# Designing a Minibinder for the Strand Edge of a UBC Domain

An exposed strand edge poses two chemical problems at once. Its backbone groups need hydrogen bond partners to replace water, while the oily and polar side chains around it need neighbours of suitable shape. The site studied here, on a UBC core domain-containing protein from Ochrophyta, combined such an edge with a helix and several loops.

Target sequence: MKGTKGSLYEGETYRLRVQFPPNYPTEPPSAYFLQPTPRHEHVYTNGDICLSLLGKDWRPNMTAQSIAMSILSILSGAGRKSLPMDNAAHAQNKPGQKQDDWVYHDDNC

The starting minibinder had 75 residues and laid its terminal strand alongside the target's strand.

Starting sequence: LSKKELKILEEIIEEFAEFSEDLKDFFEENMDEIHEFIKKRAKERKGKDGKFSFDEIDFILDEWLAKKGTFEFMI

Modelled complex:
């Protein structure tokens, strides 16, 4: 798959920041978009990404490449540009925090 | 590094290039450091004749990335 070709984001470029915690790979990296962020039902306007692989579904045999590929996949699969339902509440936070107590609103999150 | 291992590393870097050209440039700028890191891991396998597989090189490169702490790339 070539980046976001054929998706709603074709021709658009976004910057990602990845941070590795001291106990990586036991814990997942944090990954979030810097401004400007894509408009996506799984991407908060603060840059956070609603992706369970960044939290509860992380496995220590995964890599930063695994995360990047998953982010591309959710962008490529979007049917419309929208925001998460809880964006107003969540986007007030500083991006890149641990995914404790996040509410995932569908199975792809 | 063997010729096979160098080809594997090149293929992994090209996979990153599929989604981020500036990440490819980052790897290429640090290629000497990456080669030394892989050589260090090979010495830790002292007494084995085995060459690193694709998955092993992929994981070693991920470990090298993680030692940077934070990085950014365009997607």

All structures and outcomes below were computed by a predictive model, and binding was never measured. Each candidate carried one substitution in the current lead, the best design up to that point, and was compared with it.

## 1. Phe16Tyr

Phe16, in the binder's first helix, rested against the target's Gln65. With Phe16Tyr applied, contact with the target was predicted to strengthen, and this candidate became the current lead. Tyrosine touched the same glutamine, so the contacts did not explain the benefit of its added hydroxyl.

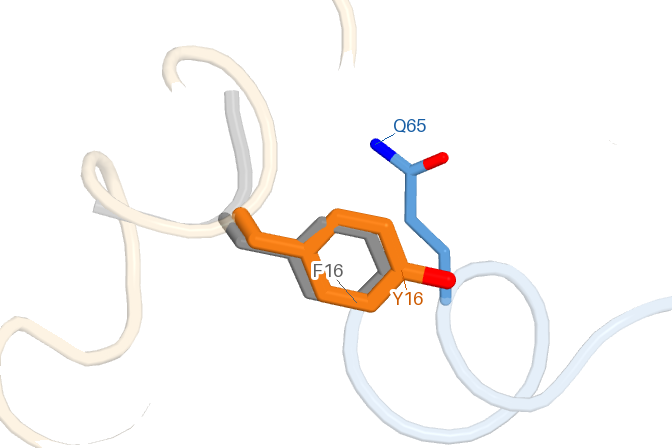
Phe16Tyr beside the target's Gln65, with the old side chain gray, the new one orange and target residues blue. In every panel, a dashed line is a polar contact in that particular model; some don't hold up in repeat predictions, and the text doesn't count them.

## 2. Asp62Gln

Asp62, in the binder's third helix, touched the target's Tyr24 and Thr63 and hydrogen bonded to Tyr24 and the Ala64 backbone. All told, the Asp62Gln variant was predicted to bind much more weakly and was discarded. Glutamine kept the backbone bond but lost Tyr24, suggesting that a longer, neutral side chain bridged these partners poorly.

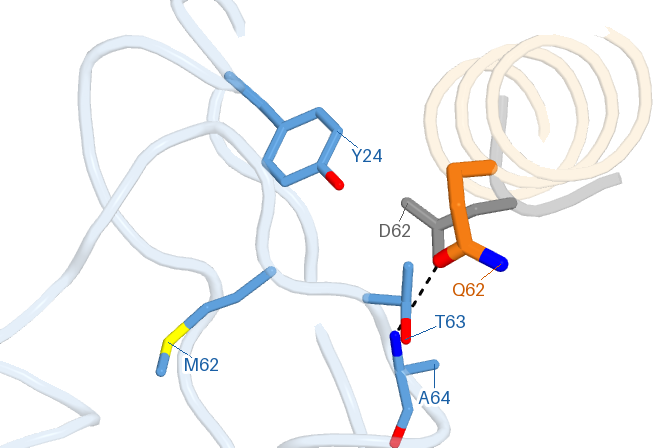
Asp62Gln with the target's Tyr24, Thr63 and Ala64.

## 3. Gly69Tyr

Gly69, in the loop before the binder's strand, shared a backbone hydrogen bond with the target's Phe20. The computed verdict on Gly69Tyr was detrimental, so glycine stayed. Tyrosine preserved the bond and added no contact. The loop may have needed backbone angles that glycine adopts more easily.

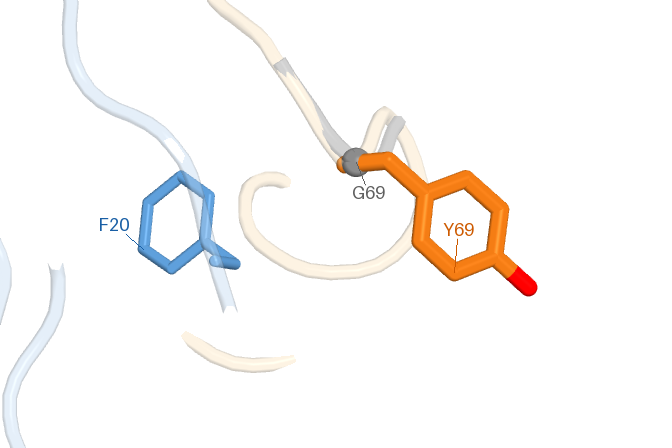
Gly69Tyr next to the target's Phe20.

## 4. Ile75Asn

Ile75 ended the binder's strand, pairing with the backbone of the target's Tyr14 and touching Ala68 and Leu72 on the target's helix. Ile75Asn strongly disfavored predicted binding and was dropped. Asparagine kept the pairing but left the helix for the target's Met1, Lys2 and Thr13, which probably cost the binder a hydrophobic anchor.

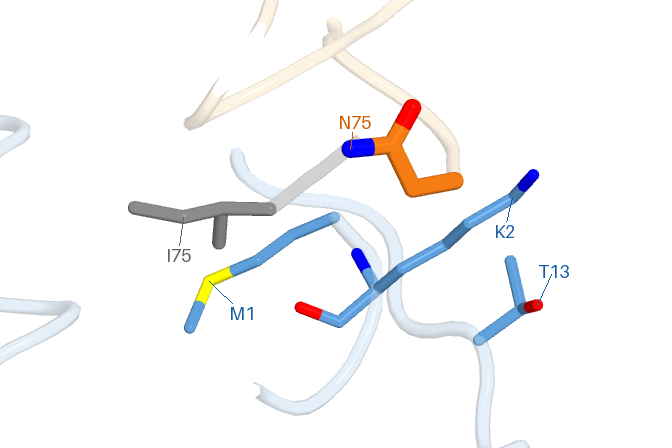
Ile75Asn near the target's Met1, Lys2 and Thr13, with the old binder laid onto the new pose.

## 5. Asp62Ile

Asp62Ile put a branched hydrocarbon in place of the carboxylate linking the target's Tyr24 and Ala64. With this change, predicted binding went down sharply, and the current lead stood. Isoleucine touched the target's Phe20, Tyr24 and Ala64, but this packing apparently could not replace the lost hydrogen bonds.

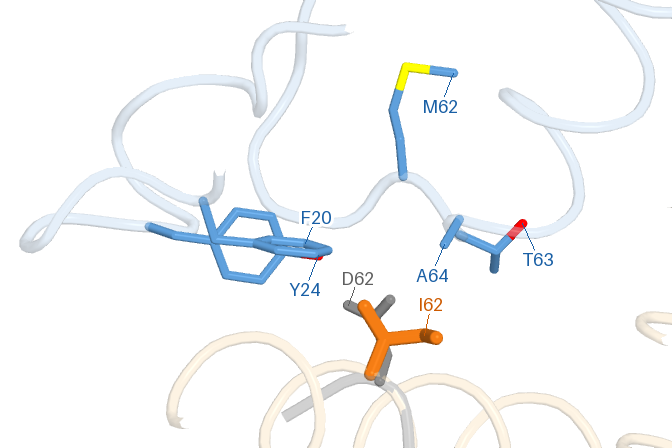
Asp62Ile among the target's Phe20, Tyr24 and Ala64.

## 6. Phe71Ile

In the current lead, the binder's strand residue Phe71 made only a backbone hydrogen bond with the target's Val18. Once Phe71Ile was applied, the interaction was expected to strengthen, and the substitution was carried forward. Isoleucine retained the bond and nestled against the target's Val18 and Phe20. Its beta-branched shape suits strands and may have fitted this surface better.

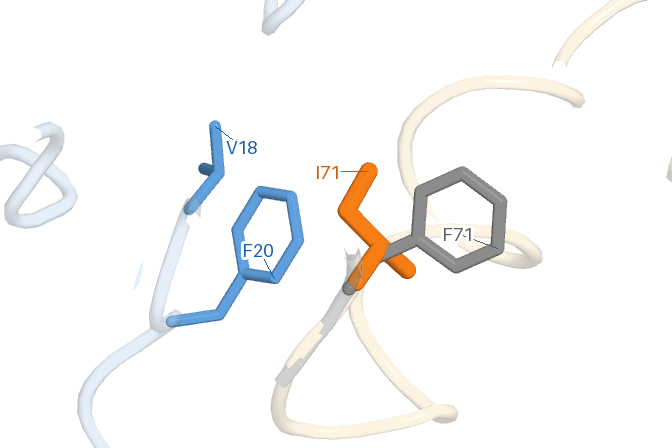
Phe71Ile facing the target's Val18 and Phe20.

## 7. Ile71Trp

Ile71Trp enlarged the side chain that now lay against the target's Val18 and Phe20. Overall, the variant was modelled as binding far more weakly, and isoleucine remained. Tryptophan kept both partners and the backbone bond, so the contacts gave no clear cause, although its bulk may have strained the fit.

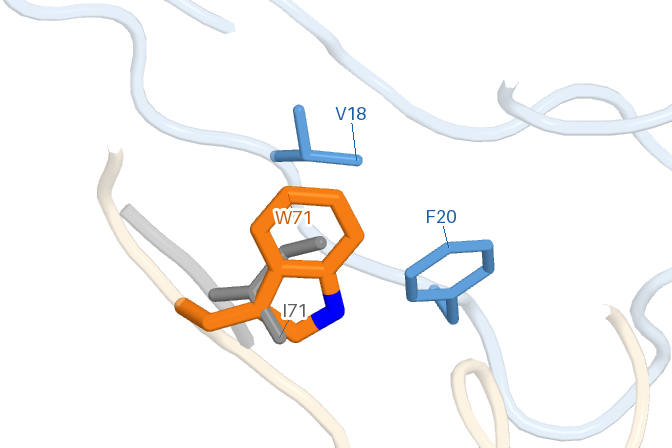
Ile71Trp alongside the target's Val18 and Phe20.

## 8. Ile75Arg

The binder's Ile75 side chain now touched the target's Leu16, Ala68 and Leu72. Ile75Arg weighed heavily against predicted binding and was rejected. Arginine retained Leu72 and hydrogen bonded to the target's Met1, Lys2 and Thr4, but gave up Leu16 and Ala68. New polar bonds again seemed a poor exchange for nonpolar packing.

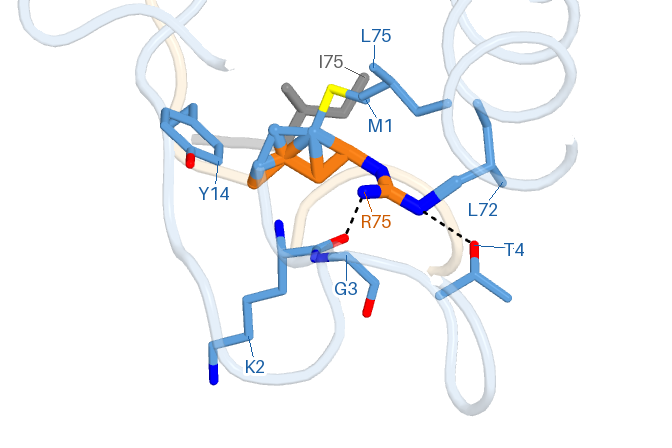
Ile75Arg with the target's Met1, Lys2, Thr4, Tyr14 and Leu72.

## 9. Phe19Lys

Phe19, in the binder's first helix, lay across the target's Gln65, Ala68, Met69 and Leu72. When Phe19Lys was made, predicted binding stayed about level, and phenylalanine was retained. Lysine hydrogen bonded to Gln65 and touched Met69, while the binder's Phe73 and Ile75 gained contacts that perhaps offset the missing ring.

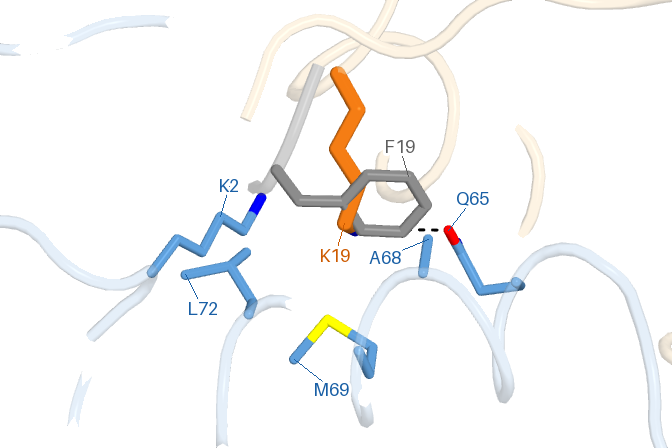
Phe19Lys near the target's Gln65, Ala68, Met69 and Leu72.

## 10. Asp62Trp

Asp62Trp introduced a large aromatic group where aspartate met the target's Tyr24, Thr63 and Ala64. With it in place, binding was predicted to weaken greatly, so the current lead held. Tryptophan reached the target's Phe20 and Ile67 and bonded to Tyr24 and the Met62 backbone, but lost the Ala64 bond. A broader footprint apparently mattered less than aspartate's compact geometry.

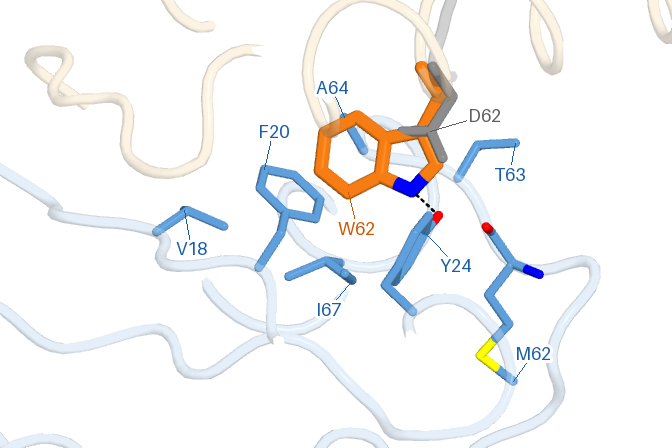
Asp62Trp amid the target's Phe20, Tyr24, Met62, Ala64 and Ile67.

## 11. Glu15Tyr

Glu15, in the binder's first helix, hydrogen bonded to the target's Gln65. On balance, the Glu15Tyr variant was expected to bind about as well and was not adopted. Tyrosine only grazed Gln65, suggesting that the original bond contributed little, as often happens where water competes.

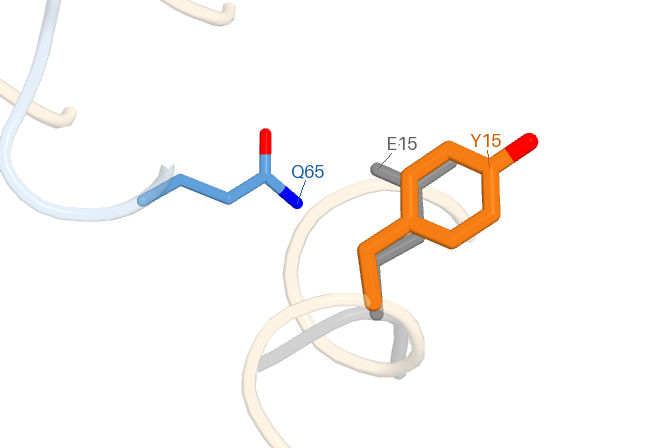
Glu15Tyr beside the target's Gln65.

## 12. Ala66Lys

Ala66, in the binder's third helix, sat against the target's Phe20 and Tyr24. The prediction judged Ala66Lys strongly detrimental, and it was set aside. Lysine kept both neighbours and bonded to the target's backbone at Pro22 and Tyr24, yet the binder's Phe59 and Ile75 lost contacts. Accommodating the long chain may have disturbed the wider interface.

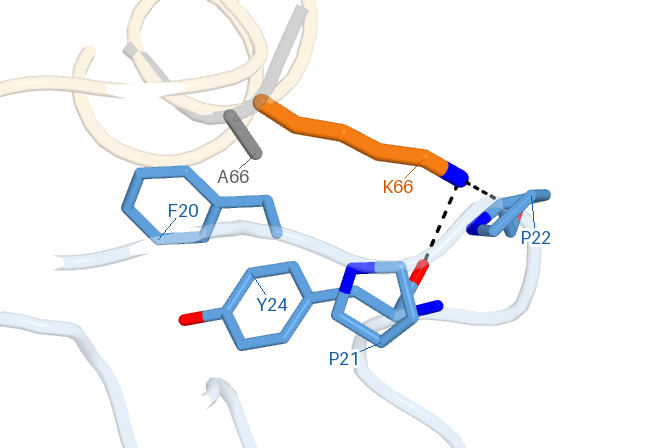
Ala66Lys with the target's Phe20, Pro22 and Tyr24.

## 13. Asp62Glu

Asp62Glu added one methylene to the acid that bonded to the target's Tyr24 and Ala64. This substitution greatly disfavored modelled binding, and aspartate stayed. Glutamate preserved the charge and both bonds, but the binder's Phe59 lost the target's Pro25. The extra length possibly displaced the binder's helix.

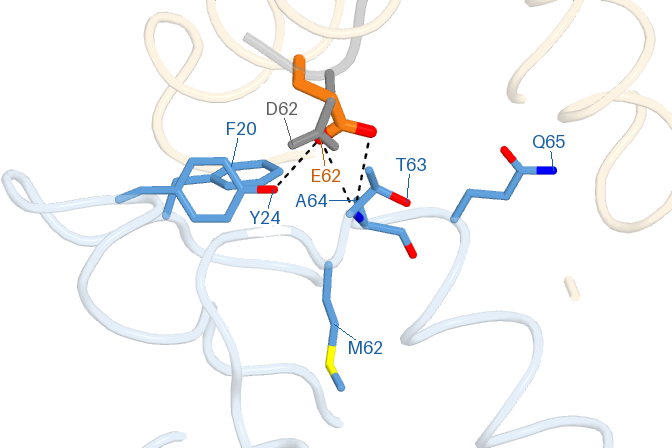
Asp62Glu near the target's Tyr24, Thr63 and Ala64.

## 14. Ile71Gly

Ile71Gly removed the side chain that touched the target's Val18 and Phe20. Without it, predicted binding fell steeply, and the candidate was discarded. Glycine lost that packing, and its backbone bonded to Phe20 instead of Val18. A bare, flexible residue probably held the strand in place less well.

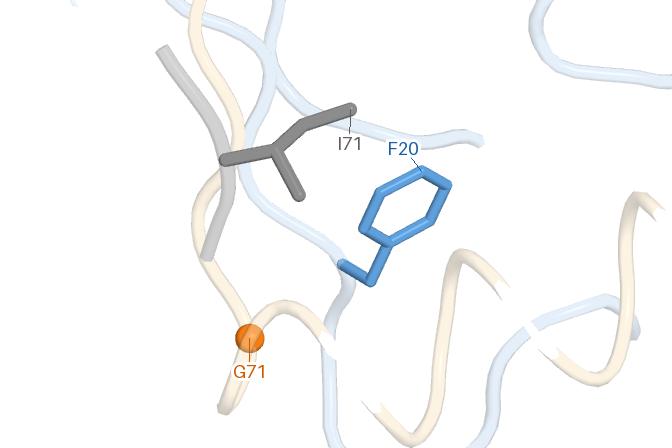
Ile71Gly by the target's Phe20, with the old binder superimposed on the new pose.

## 15. Ala66Gln

Ala66Gln replaced the methyl group facing the target's Phe20 and Tyr24 with a longer, neutral chain. When it was applied, the interaction was expected to weaken, so alanine was kept. Glutamine touched the same rings without adding a hydrogen bond, consistent with a spot better suited to a small nonpolar residue.

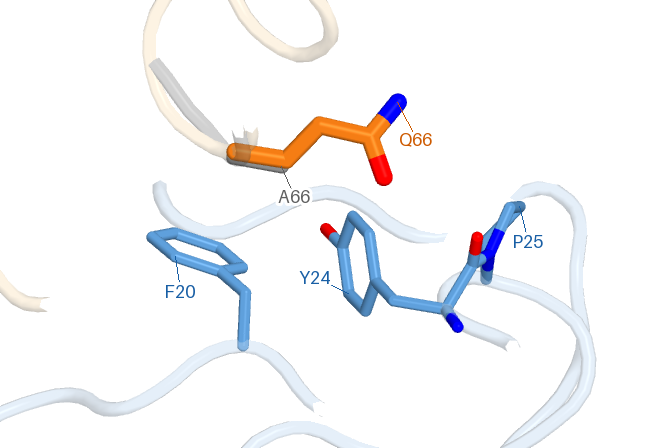
Ala66Gln beside the target's Phe20, Tyr24 and Pro25.

## 16. Asp62Pro

Asp62Pro placed a rigid ring where aspartate engaged the target's Tyr24, Thr63 and Ala64. Altogether, the variant was predicted to bind far more weakly and was dropped. Proline touched only Thr63. The loss of both hydrogen bonds was a likely cause, perhaps compounded by proline's tendency to distort helices.

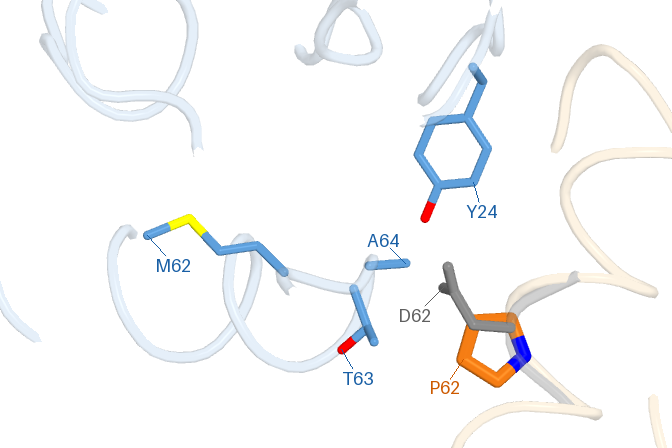
Asp62Pro with the target's Tyr24, Thr63 and Ala64.

## 17. Ile71Ser

Ile71Ser put a small polar residue where isoleucine met the target's Val18 and Phe20. The computed verdict was strongly unfavorable, leaving the current lead unchanged. Serine maintained the backbone bond to Val18 but lost the packing, suggesting that strand pairing alone was insufficient here.

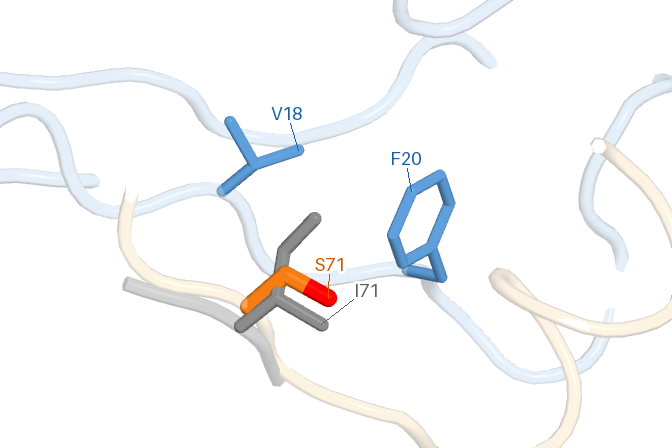
Ile71Ser opposite the target's Val18 and Phe20.

## 18. Glu63Leu

Glu63, in the binder's third helix, had no lasting contact with the target. Glu63Leu favored predicted binding and joined the current lead. Leucine settled against the target's Pro25, probably extending the nonpolar interface, although contacts also shifted elsewhere.

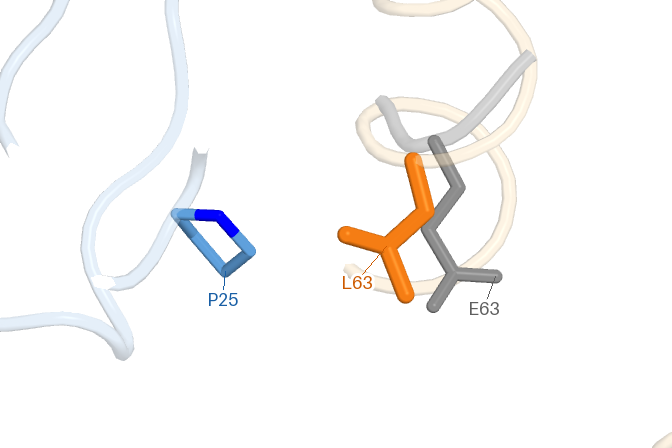
Glu63Leu next to the target's Pro25.

## The best design

The best design combined Phe16Tyr, Phe71Ile and Glu63Leu. It was predicted to bind far better than the starting design, and its interface was modelled with confidence.

Final sequence: LSKKELKILEEIIEEYAEFSEDLKDFFEENMDEIHEFIKKRAKERKGKDGKFSFDEIDFILDLWLAKKGTIEFMI

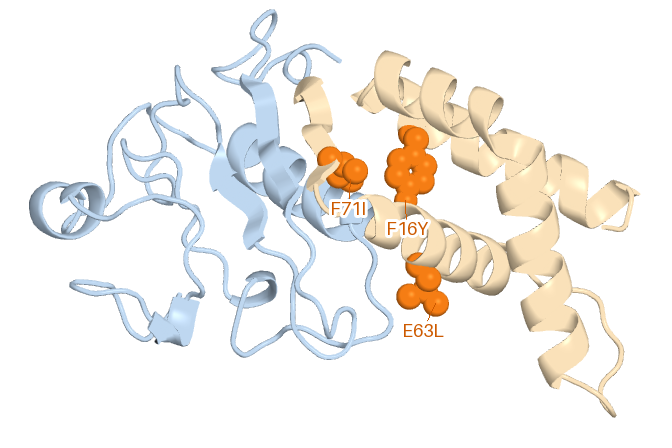
The final complex, with the target pale blue, the binder pale orange and the substituted side chains as orange spheres.

## What this target wants from a binder

The predictions favored a binder that paired its backbone with the target's Tyr14, Leu16, Val18 and Phe20 and supported that pairing with hydrophobic side chains. Isoleucine was preferred at binder position 71 over aromatic residues, glycine and serine, and at position 75 over asparagine and arginine. Between them, the binder's Phe73 touched both the target's strand and its helix, though it was never varied. In the preceding loop, glycine at position 69 fared better than tyrosine.

In the binder's third helix, the predictions favored aspartate at position 62 to bridge the target's Tyr24 and Ala64, a small alanine at 66 against the aromatic rings, and leucine at 63 against the target's Pro25. The first helix appeared more tolerant: tyrosine helped at position 16, while the substitutions at 15 and 19 made little difference.

The changes to avoid, according to the predictions, were replacing the binder's Asp62, even with glutamate, putting long polar chains at position 66, and giving up either strand isoleucine. Several disfavored candidates gained contacts, so the fit of a side chain seemed to matter more than how many neighbours it reached.